# Mutating an antibody Fv against a DnaJ C-terminal domain-containing protein

The target is chaperone DnaJ C-terminal domain-containing protein, possibly one domain of it: MKFQAKVHTPMYDHNDKKYIRLVIPENCVQIIQRMHINKTHLIQNERVDNPLDGHILTVKVPFRYRRVMCEVRGRPMQSLIKDDEVEVTADFKGVWNVGGYSGYSWVLLSASCNS

The starting Fv, with heavy (H:) and light (L:) chains each numbered sequentially: VH: EVQLVESGGGLVQPGGSLRLSCAASGFTISDYKMNWVRQAPGKGLEWVGEIVSLNNLTTTHYAESVKGRFTISRDDSKNSLYLQMNSLKTEDTAVYYCARLGGVKQRKTGGPPESGPWGQGTTVTVSS VL: DIVMTQTPLSLSVTPGQPASISCKSSQSLVNDLGSIYLNWVLQKPGQSPQRLIYEASNRASGVPDRFSGSGSGTDFTLKISRVEAEDVGVYYCMQGLEPKTFGQGTKLEIK

Structure prediction before any mutation:
């Protein structure tokens, strides 16, 4: 899924993984909501971590060997700050169920920040 | 206290209709996936269907054995779940349970998941 | 629909002895993210069903540690290390990957 976004929360660490939070367009919100509801049958636990909060999508950034492992064009991911504009391609990996929690997984495939 | 209470069961002839109700207390029904499960006399459990809402979208799913005949609905103002059963068959004879099986909008909280509540069941008998 | 097959269908156990119940699915219950869609449910006599095990091996809140689940893919096992009188009832495996389906049930009785 490819869209224009603004950085809400710059790249950060959580549980040894990297994430970024993006303000996404309304049409993308509607599409993502349909994708999530079509997979709710796969939620097993009562505690749900939903990466979509209003217009804000939390996306996992592939990070290994101390670097971003997905394609990045223009400025590096580490240089992005709140309100920077970026074009991203994100992939919906589906539903995860771990440790009594469930959630939806979005992973960054590529990013382009050309100012 | 979290509780589910089914009602509306009874005796009905084949081809008839019946509406089951499930009143929820101690939690907001729209925050969860709500399910109907049935158990024929002397038989095992059979999933009937579910209703779920997420971000103002609502969807339902049904077992193939009831698709087109049964409709699950919810009234959030009454915190209640419903099962409309039409074109009833003798094989629909069972105890019907409502059950909370999974969340939708809850944020993370500490601790492992609790046993979700099942109601006590309501009996439907379809016989000529 | 995914077919769930339990063995044995009936089990009679001396108190204090172990018990083991097998559940096989007609297809894998593991998704691409490694989540396992196998649950165990207990229905005690005259009671509503209650959850025992989530994700093949995780005990629900309040379930004694003598209950353990294992398995992945298509083959799953529920074990009770030492059966007690309160463990009598019917045990079901249930898959949540597609429209939910249950096994036939295993009735556990005390000798």
């Amino acid at each position: 899924m490819k869209f224009q976004a603004k950085v809400h929360t710059p790249m950060y660490d959580h549980n040894d993984k990297k994430y970024i939070r993006l303000v996404i367009p309304e049409n993308c919100v509607q599409i993502i909501q349909r994708m999530h509801i079509n997979k709710t049958h796969l939620i097993q636990n009562e505690r749900v971590d939903n990466p979509l909060d209003g217009h804000i999508l939390t996306v996992k950034v592939p990070f290994r060997y101390r670097r971003v492992m997905c394609e990045v064009r223009g400025r590096p991911m580490q240089s992005l700050i709140k309100d920077d504009e970026v074009e991203v391609t994100a992939d919906f990996k589906g539903v995860w169920n771990v440790g009594g929690y469930s959630g939806y997984s979005w992973v960054l495939l590529s990013a382009s920040c050309n100012s | 206290e979290v509780q589910l209470v089914e009602s509306g069961g009874g005796l009905v002839q084949p081809g008839g209709s019946l509406r089951l109700s499930c009143a929820a207390s101690g939690f907001t029904i729209s925050d969860y996936k709500m399910n109907w499960v049935r158990q024929a006399p002397g038989k095992g459990l059979e999933w009937v269907g579910e209703i779920v809402s997420l971000n103002n979208l609502t969807t339902t799913h049904y077992a193939e054995s009831v698709k087109g005949r049964f409709t699950i609905s919810r009234d959030d103002s009454k915190n209640s779940l419903y099962l409309q059963m039409n074109s009833l068959k003798t094989e629909d004879t069972a105890v019907y349970y409502c059950a909370r099986l999974g969340g939708v909008k809850q944020r993370k909280t500490g601790g492992p998941p609790e046993s979700g509540p099942w109601g006590q069941g309501t009996t439907v008998t379809v016989s000529s | 629909d995914i077919v769930m097959t339990q063995t044995p269908l009936s089990l009679s156990v001396t108190p204090g002895q172990p018990a083991s119940i097998s559940c096989k699915s007609s297809q894998s219950l593991v998704n691409d993210l490694g989540s396992i869609y196998l649950n165990w449910v207990l229905q005690k006599p005259g009671q509503s069903p209650q959850r025992l095990i989530y994700e093949a091996s995780n005990r629900a809140s309040g379930v004694p540690d003598r209950f353990s689940g294992s398995g992945s893919g298509t083959d799953f096992t529920l074990k009770i290390s030492r059966v007690e009188a309160e463990d009598v009832g019917v045990y079901y495996c249930m898959q949540g990957l597609e429209p939910k389906t249950f096994g036939q049930g295993t009735k556990l009785e005390i000798k």

All structures and outcomes here are computed predictions, and none has been confirmed by experiment.

## Design 1: H:Tyr32→Phe, H:Gly110→Ala, L:Tyr37→Arg

H:Tyr32 rests against target Glu46, and the H:Gly110 backbone hydrogen-bonds to target Arg47. L:Tyr37, in CDR-L1, lies against target Leu42 and Gln44 while bonding to Asn97 and the Leu42 backbone.

Predicted affinity falls, so the starting Fv remains the incumbent. The variant has no reliable pose. Arginine may be unable to reproduce the ring packing and hydroxyl bonds of L:Tyr37, though any of the three mutations could be responsible.

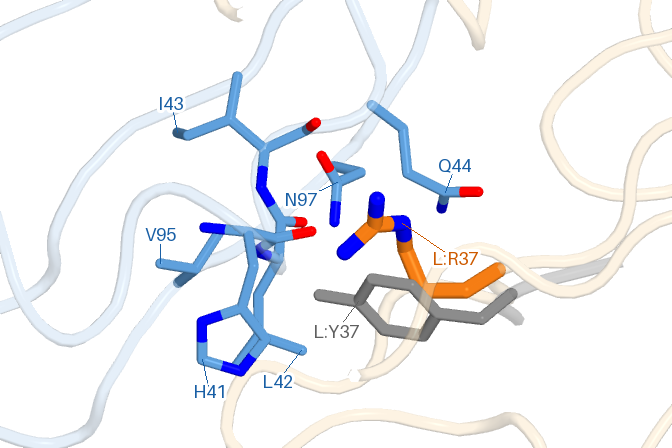
L:Tyr37→Arg overlaid on the earlier pose, with the old side chain gray, the new one orange and target residues, including Leu42, Gln44 and Asn97, blue. These views use one predicted model apiece and draw its polar contacts as dashes; the text follows the consensus of the predictions, so the two can differ.

## Design 2: H:Gln106→Pro

H:Gln106, in CDR-H3, only grazes target Val48 and Asp49. The proline variant outperforms the start in silico and becomes the incumbent.

Proline makes no lasting target contact, but its neighbors adjust. H:Arg100 now packs against target Glu46, and H:Gly103 rearranges its backbone bonds with target Asn45 and Glu46, while some packing at target Ile37 and Thr40 disappears. Proline restricts the backbone and may favor a loop shape that suits the target.

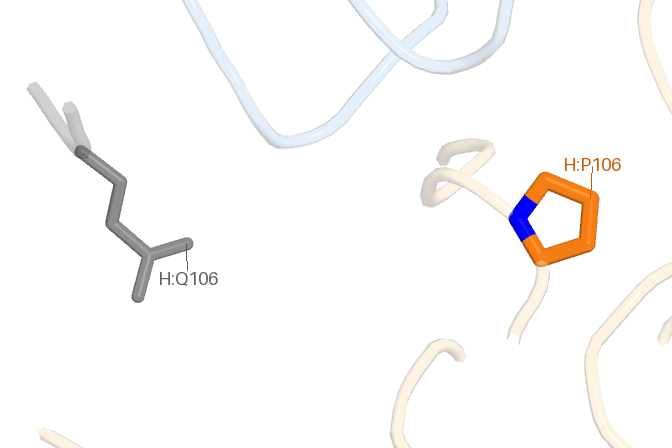
H:Gln106→Pro with the old binder overlaid on the new pose and no target residue near enough to draw.

## Design 3: H:Asn56→Lys

H:Asn56 sits in CDR-H2 with no stable contact to the target. Lysine here is a predicted loss and is dropped.

The lysine does not engage the target either. Nearby, H:Leu54 leaves target Tyr104 and H:Asn55 loses its hydrogen bond to target Asn50, which suggests an indirect effect on the loop.

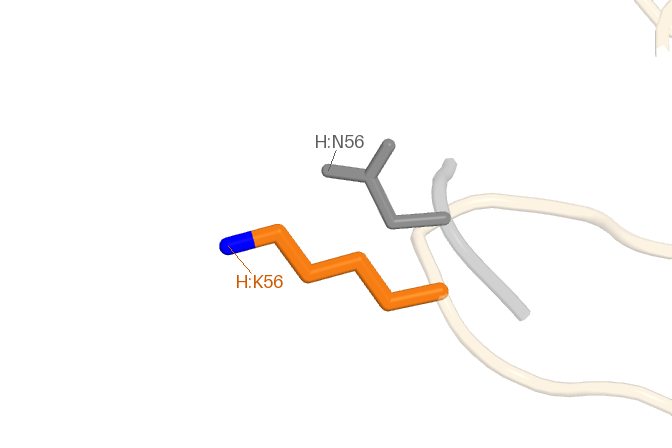
H:Asn56→Lys, with no target residue within drawing range.

## Design 4: L:Ala60→Phe

L:Ala60, in CDR-L2, has no regular partner on the target. The mutation is predicted to be harmless but no improvement, and the incumbent stays.

Phenylalanine also stays clear of the target, which probably explains why its bulk is tolerated. Some heavy-chain contacts reshuffle to no net effect.

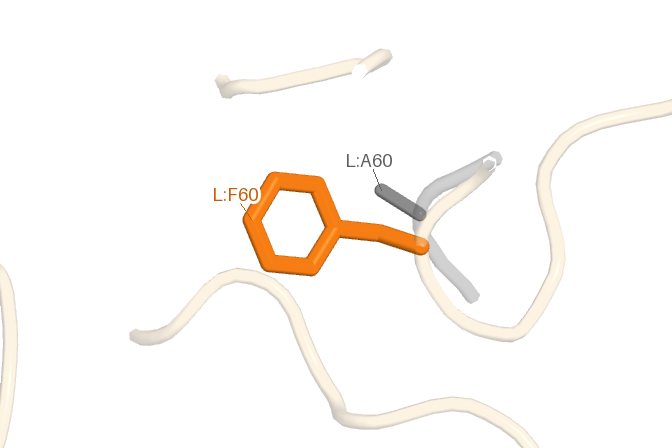
L:Ala60→Phe, with no target residue close enough to show.

## Design 5: H:Lys105→Gln

H:Lys105, in CDR-H3, leans on target Tyr101. The glutamine variant is a poorer predicted binder and is set aside.

Glutamine merely brushes target Glu46 and Val48, and H:Arg100 stops packing against Glu46. Lysine's long, positively charged side chain may better suit a surface that offers an aromatic ring and acidic groups.

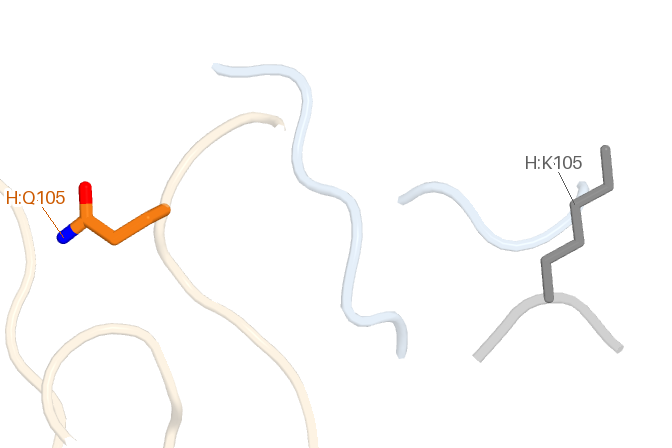
H:Lys105→Gln with the old binder placed on the new pose and no target residue in drawing range.

## Design 6: H:Thr59→Ile, H:Gly103→Leu, L:Ser35→Asp

H:Thr59 touches target Ile37, and the H:Gly103 backbone hydrogen-bonds along target Gln44, Asn45 and Glu46. L:Ser35, in CDR-L1, sits against target Asn97 and bonds to its backbone.

Predicted affinity falls sharply, and all three mutations are discarded. No trustworthy pose emerges. Leucine could obstruct the close approach of the backbones, and aspartate cannot donate a hydrogen bond as serine does, but these effects cannot be separated.

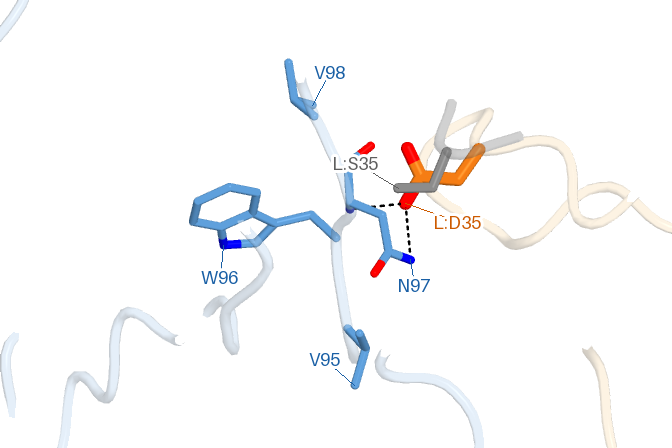
L:Ser35→Asp beside target Val95, Trp96, Asn97 and Val98.

## Design 7: H:Ser115→Ile

H:Ser115, near the end of CDR-H3, makes only glancing contact with target Glu46. Isoleucine brings a large predicted loss and is not kept.

The complex can no longer be modelled with confidence, which so slight a contact does not explain. A bulky, β-branched side chain might disturb the base of the loop.

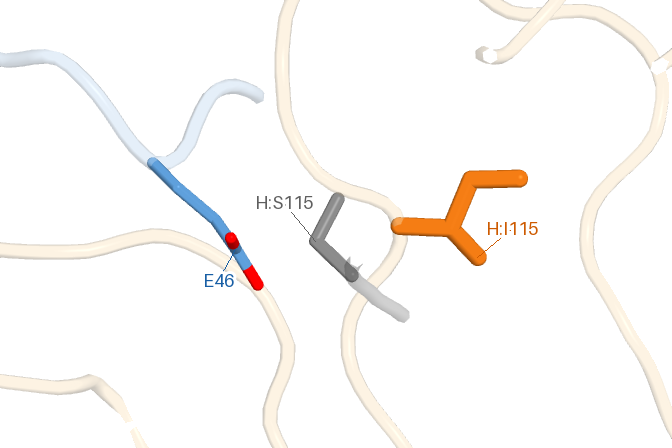
H:Ser115→Ile next to target Glu46.

## Design 8: H:Asn55→Gly

H:Asn55, in CDR-H2, packs against target Gln33 and hydrogen-bonds to target Asn50. The design underperforms the incumbent by a wide margin in silico.

Its placement on the target is uncertain. Glycine removes the side chain and adds flexibility, so it may also loosen the neighboring leucines that cover the target's helix.

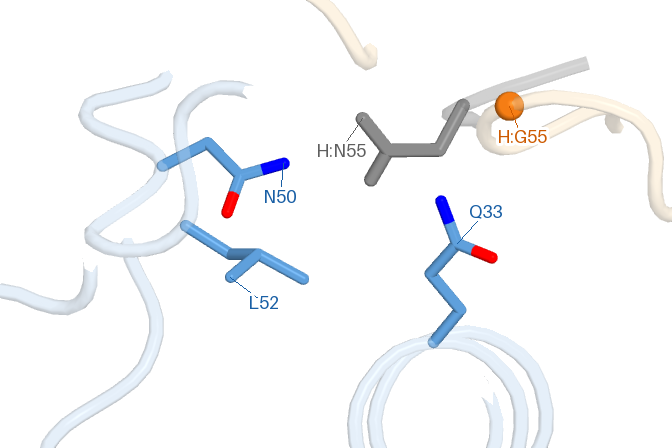
H:Asn55→Gly with target Gln33, Asn50 and Leu52.

## Design 9: H:Gly102→His, L:Asn39→His, L:Lys100→Thr

H:Gly102, in CDR-H3, skims target Gln44, Asn45 and Glu46. L:Asn39 hydrogen-bonds to target Gln44, and L:Lys100 just reaches target His41.

This combination is predicted to be very harmful and is dropped. It yields no dependable pose. Two new histidine rings could crowd target Gln44, although no single mutation can be blamed.

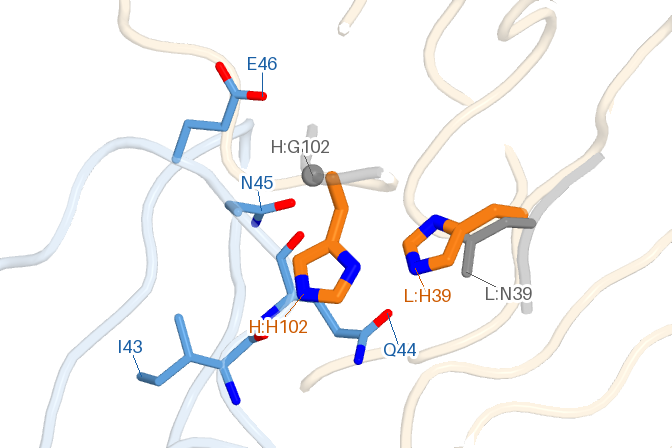
H:Gly102→His and L:Asn39→His overlaid on the earlier pose, near target Ile43 through Glu46.

## Design 10: L:Ser35→Thr

L:Ser35, which nestles against target Asn97 and bonds to its backbone, now changes alone. The result is a far poorer predicted binder, so serine stays.

The pose is too uncertain to give contacts. Threonine keeps the hydroxyl and adds only a methyl group, so the likely problem is a lack of room or a loop shape that disfavors β-branching. Even a conservative substitution can be costly at a close contact.

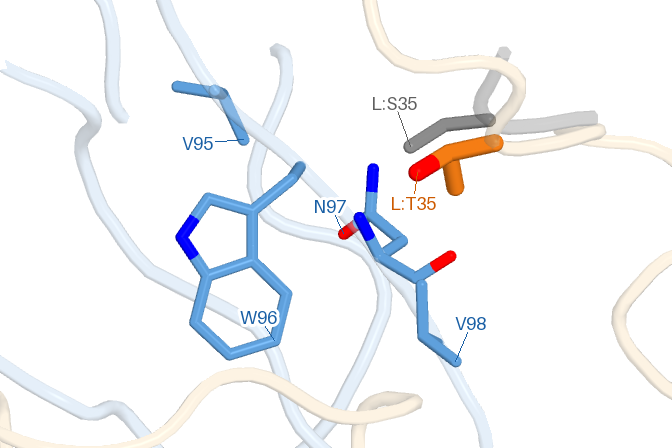
L:Ser35→Thr overlaid on the earlier pose, beside target Val95 through Val98.

## Design 11: H:Tyr32→Asn, H:Leu54→Trp, L:Glu98→Gln

H:Tyr32 contacts target Glu46, H:Leu54 fits among target His36, Thr40 and Tyr104, and L:Glu98 lies against target His41.

Predicted affinity falls steeply, leaving the incumbent in place. The variant finds no convincing pose. Tryptophan may be too large for the leucine's niche, but losing the tyrosine ring or the glutamate charge could matter too.

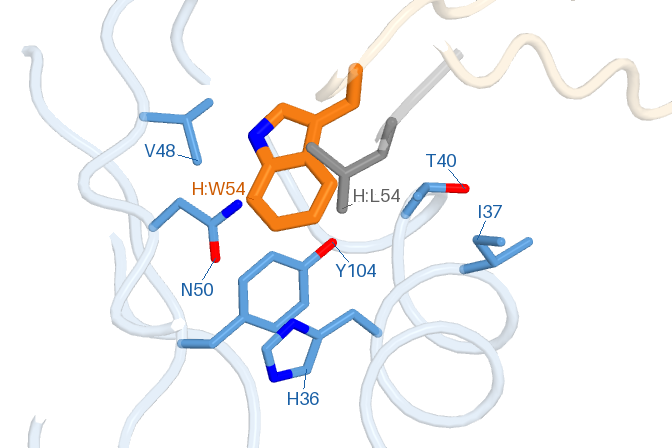
H:Leu54→Trp among target residues including His36, Ile37, Thr40 and Tyr104.

## Design 12: L:Leu97→Tyr

L:Leu97, in CDR-L3, lightly touches target Leu42. Tyrosine is predicted to be harmful and is not carried forward.

With no well-defined pose, contacts cannot explain the result. The larger ring may fit poorly beside target His41 and Leu42.

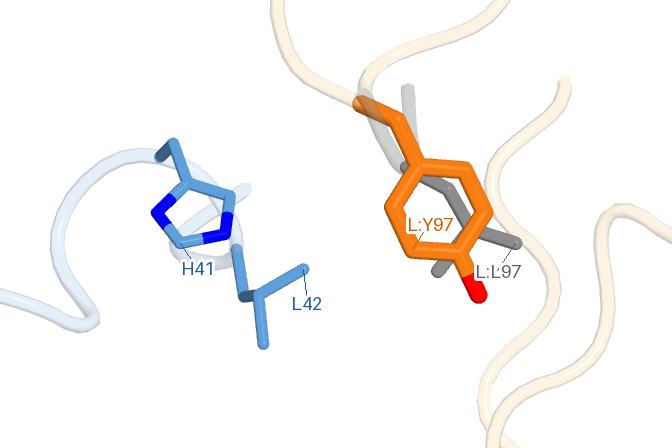
L:Leu97→Tyr near target His41 and Leu42.

## Design 13: H:Gly102→Pro

H:Gly102 passes close to target Gln44, Asn45 and Glu46 with little contact. With proline there, the design underperforms in silico, and glycine is retained.

Proline does pack against target Gln44 and Asn45, but the binder shifts and H:Arg100 loses its salt bridge to target Glu46. Added bulk here seems to buy local contact at the expense of a better overall fit.

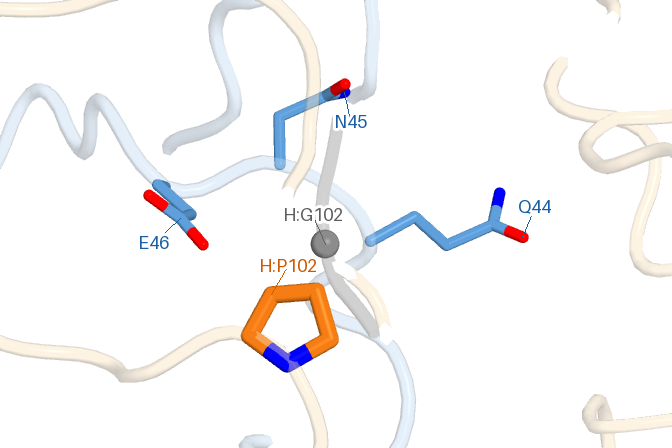
H:Gly102→Pro with target Gln44, Asn45 and Glu46.

## Design 14: H:Gly110→Arg, H:Ser115→Pro, L:Ala60→Phe

In the incumbent, neither H:Gly110 nor L:Ala60 holds a stable target contact, and H:Ser115 grazes target Glu46. Predicted affinity rises, and all three mutations enter the new incumbent.

H:Arg110 only brushes target Arg47, while the other new residues make no persistent contact. Elsewhere, H:Gly103 and H:Lys105 gain backbone-to-backbone bonds with target Asn45 and Val48, respectively. The bond from H:Asn55 to target Asn50 disappears, so it seems dispensable.

L:Ala60→Phe is neutral alone, which points to a reshaped CDR-H3, though neither heavy-chain mutation is isolated. Proline's acceptance at H:115, where isoleucine is costly, suggests that shape matters more there than serine's hydroxyl.

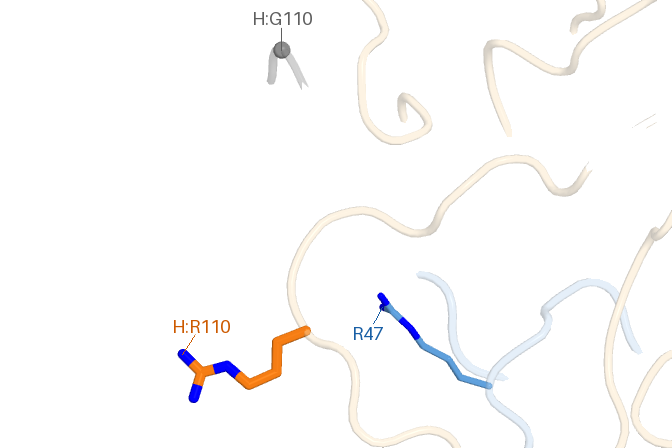
H:Gly110→Arg near target Arg47, with the old binder overlaid on the new pose.

## Design 15: H:Thr59→Gln, H:Arg100→His, H:Gly102→Ser

H:Thr59 rests on target Ile37, H:Arg100 forms the salt bridge with target Glu46, and H:Gly102 skirts target Gln44 through Glu46. The outcome is a large predicted loss, and the incumbent stands.

H:Gln59 keeps the Ile37 contact and adds a hydrogen bond to target Asn38. H:Ser102 bonds to the backbone of target Ile43 and packs along Ile43 through Asn45. However, H:His100 hardly reaches Glu46, and CDR-H3 loses bonds to target Arg47 and Val48. The lost salt bridge and loop contacts plausibly outweigh the new bonds, though each mutation's share is unknown.

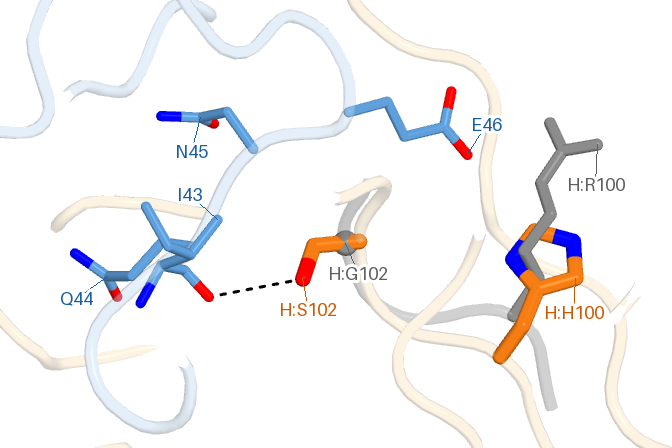
H:Gly102→Ser and H:Arg100→His beside target Ile43 through Glu46.

## Design 16: H:Leu101→Trp

H:Leu101, near the start of CDR-H3, has no consistent contact with the target. Tryptophan gives a predicted gain and is carried forward.

It only just touches target Gln44, and L:Ser35 gives up a hydrogen bond to target Asn97 while keeping the one to its backbone. These contacts do not explain the gain, but the large ring may brace the loop from within the Fv.

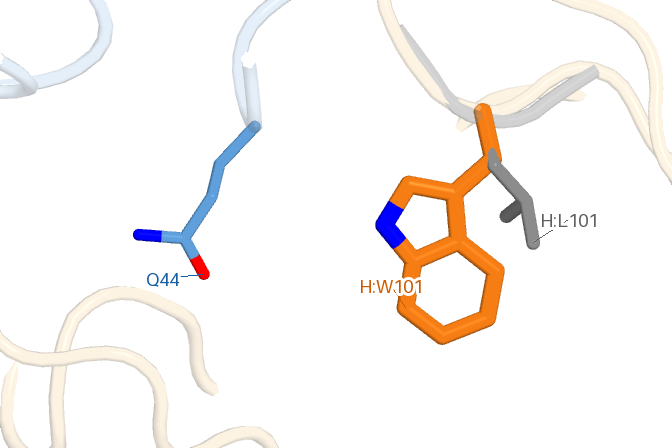
H:Leu101→Trp near target Gln44.

## The resulting Fv

Design 16 is the best overall and a far better predicted binder than the start, with a confidently modelled interface. It carries H:Leu101→Trp, H:Gln106→Pro, H:Gly110→Arg, H:Ser115→Pro and L:Ala60→Phe.

Its sequence: VH: EVQLVESGGGLVQPGGSLRLSCAASGFTISDYKMNWVRQAPGKGLEWVGEIVSLNNLTTTHYAESVKGRFTISRDDSKNSLYLQMNSLKTEDTAVYYCARWGGVKPRKTRGPPEPGPWGQGTTVTVSS VL: DIVMTQTPLSLSVTPGQPASISCKSSQSLVNDLGSIYLNWVLQKPGQSPQRLIYEASNRFSGVPDRFSGSGSGTDFTLKISRVEAEDVGVYYCMQGLEPKTFGQGTKLEIK

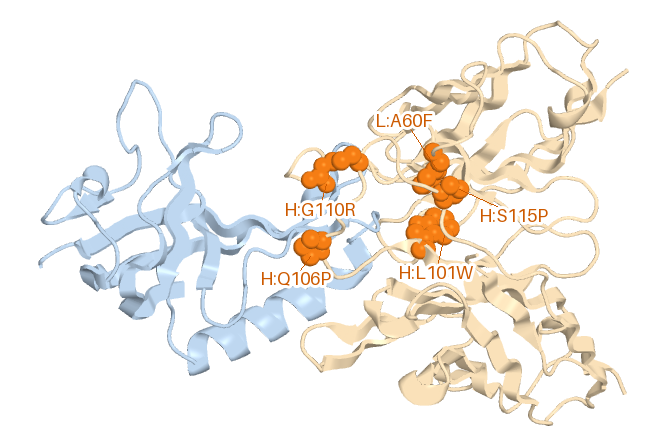
The whole final complex, with the target pale blue, the binder pale orange and side chains that differ from the start as orange spheres.

## What this target wants from a binder

The predictions favor a CDR-H3 that follows target Gln44 through Val48 closely. That means a long, positive side chain at H:100 and the H:Tyr32 ring for target Glu46, glycine at H:102, and backbone bonds from H:Gly103 and H:Lys105. In the final model, H:Pro106 packs against target Val48, while H:Arg107, H:Thr109 and H:Gly111 engage target Arg47.

On the target's helical stretch from Gln33 to Thr40, they favor the moderate nonpolar side chains of H:Val52, H:Leu54 and H:Leu57, together with H:Asn55, H:Thr59 and the hydrogen-bond donor H:Lys33. In the light chain, they favor a small hydroxyl side chain at L:35 against target Asn97 and a tyrosine at L:37 spanning target Leu42, Gln44 and Asn97. L:Asn31, L:Leu33 and L:Glu55 extend that patch along target Lys93 through Gly100.

The predicted gains come with CDR-H3 mutations at positions that have little direct contact, probably through loop shape. Such positions are not automatically safe, since H:Asn56→Lys, H:Ser115→Ile and L:Leu97→Tyr all lower predicted affinity. The predictions also argue against enlarging H:Gly102 or L:Ser35, stripping the side chain from H:Asn55, replacing H:Lys105 with glutamine, and trading the salt bridge to target Glu46 for new local contacts.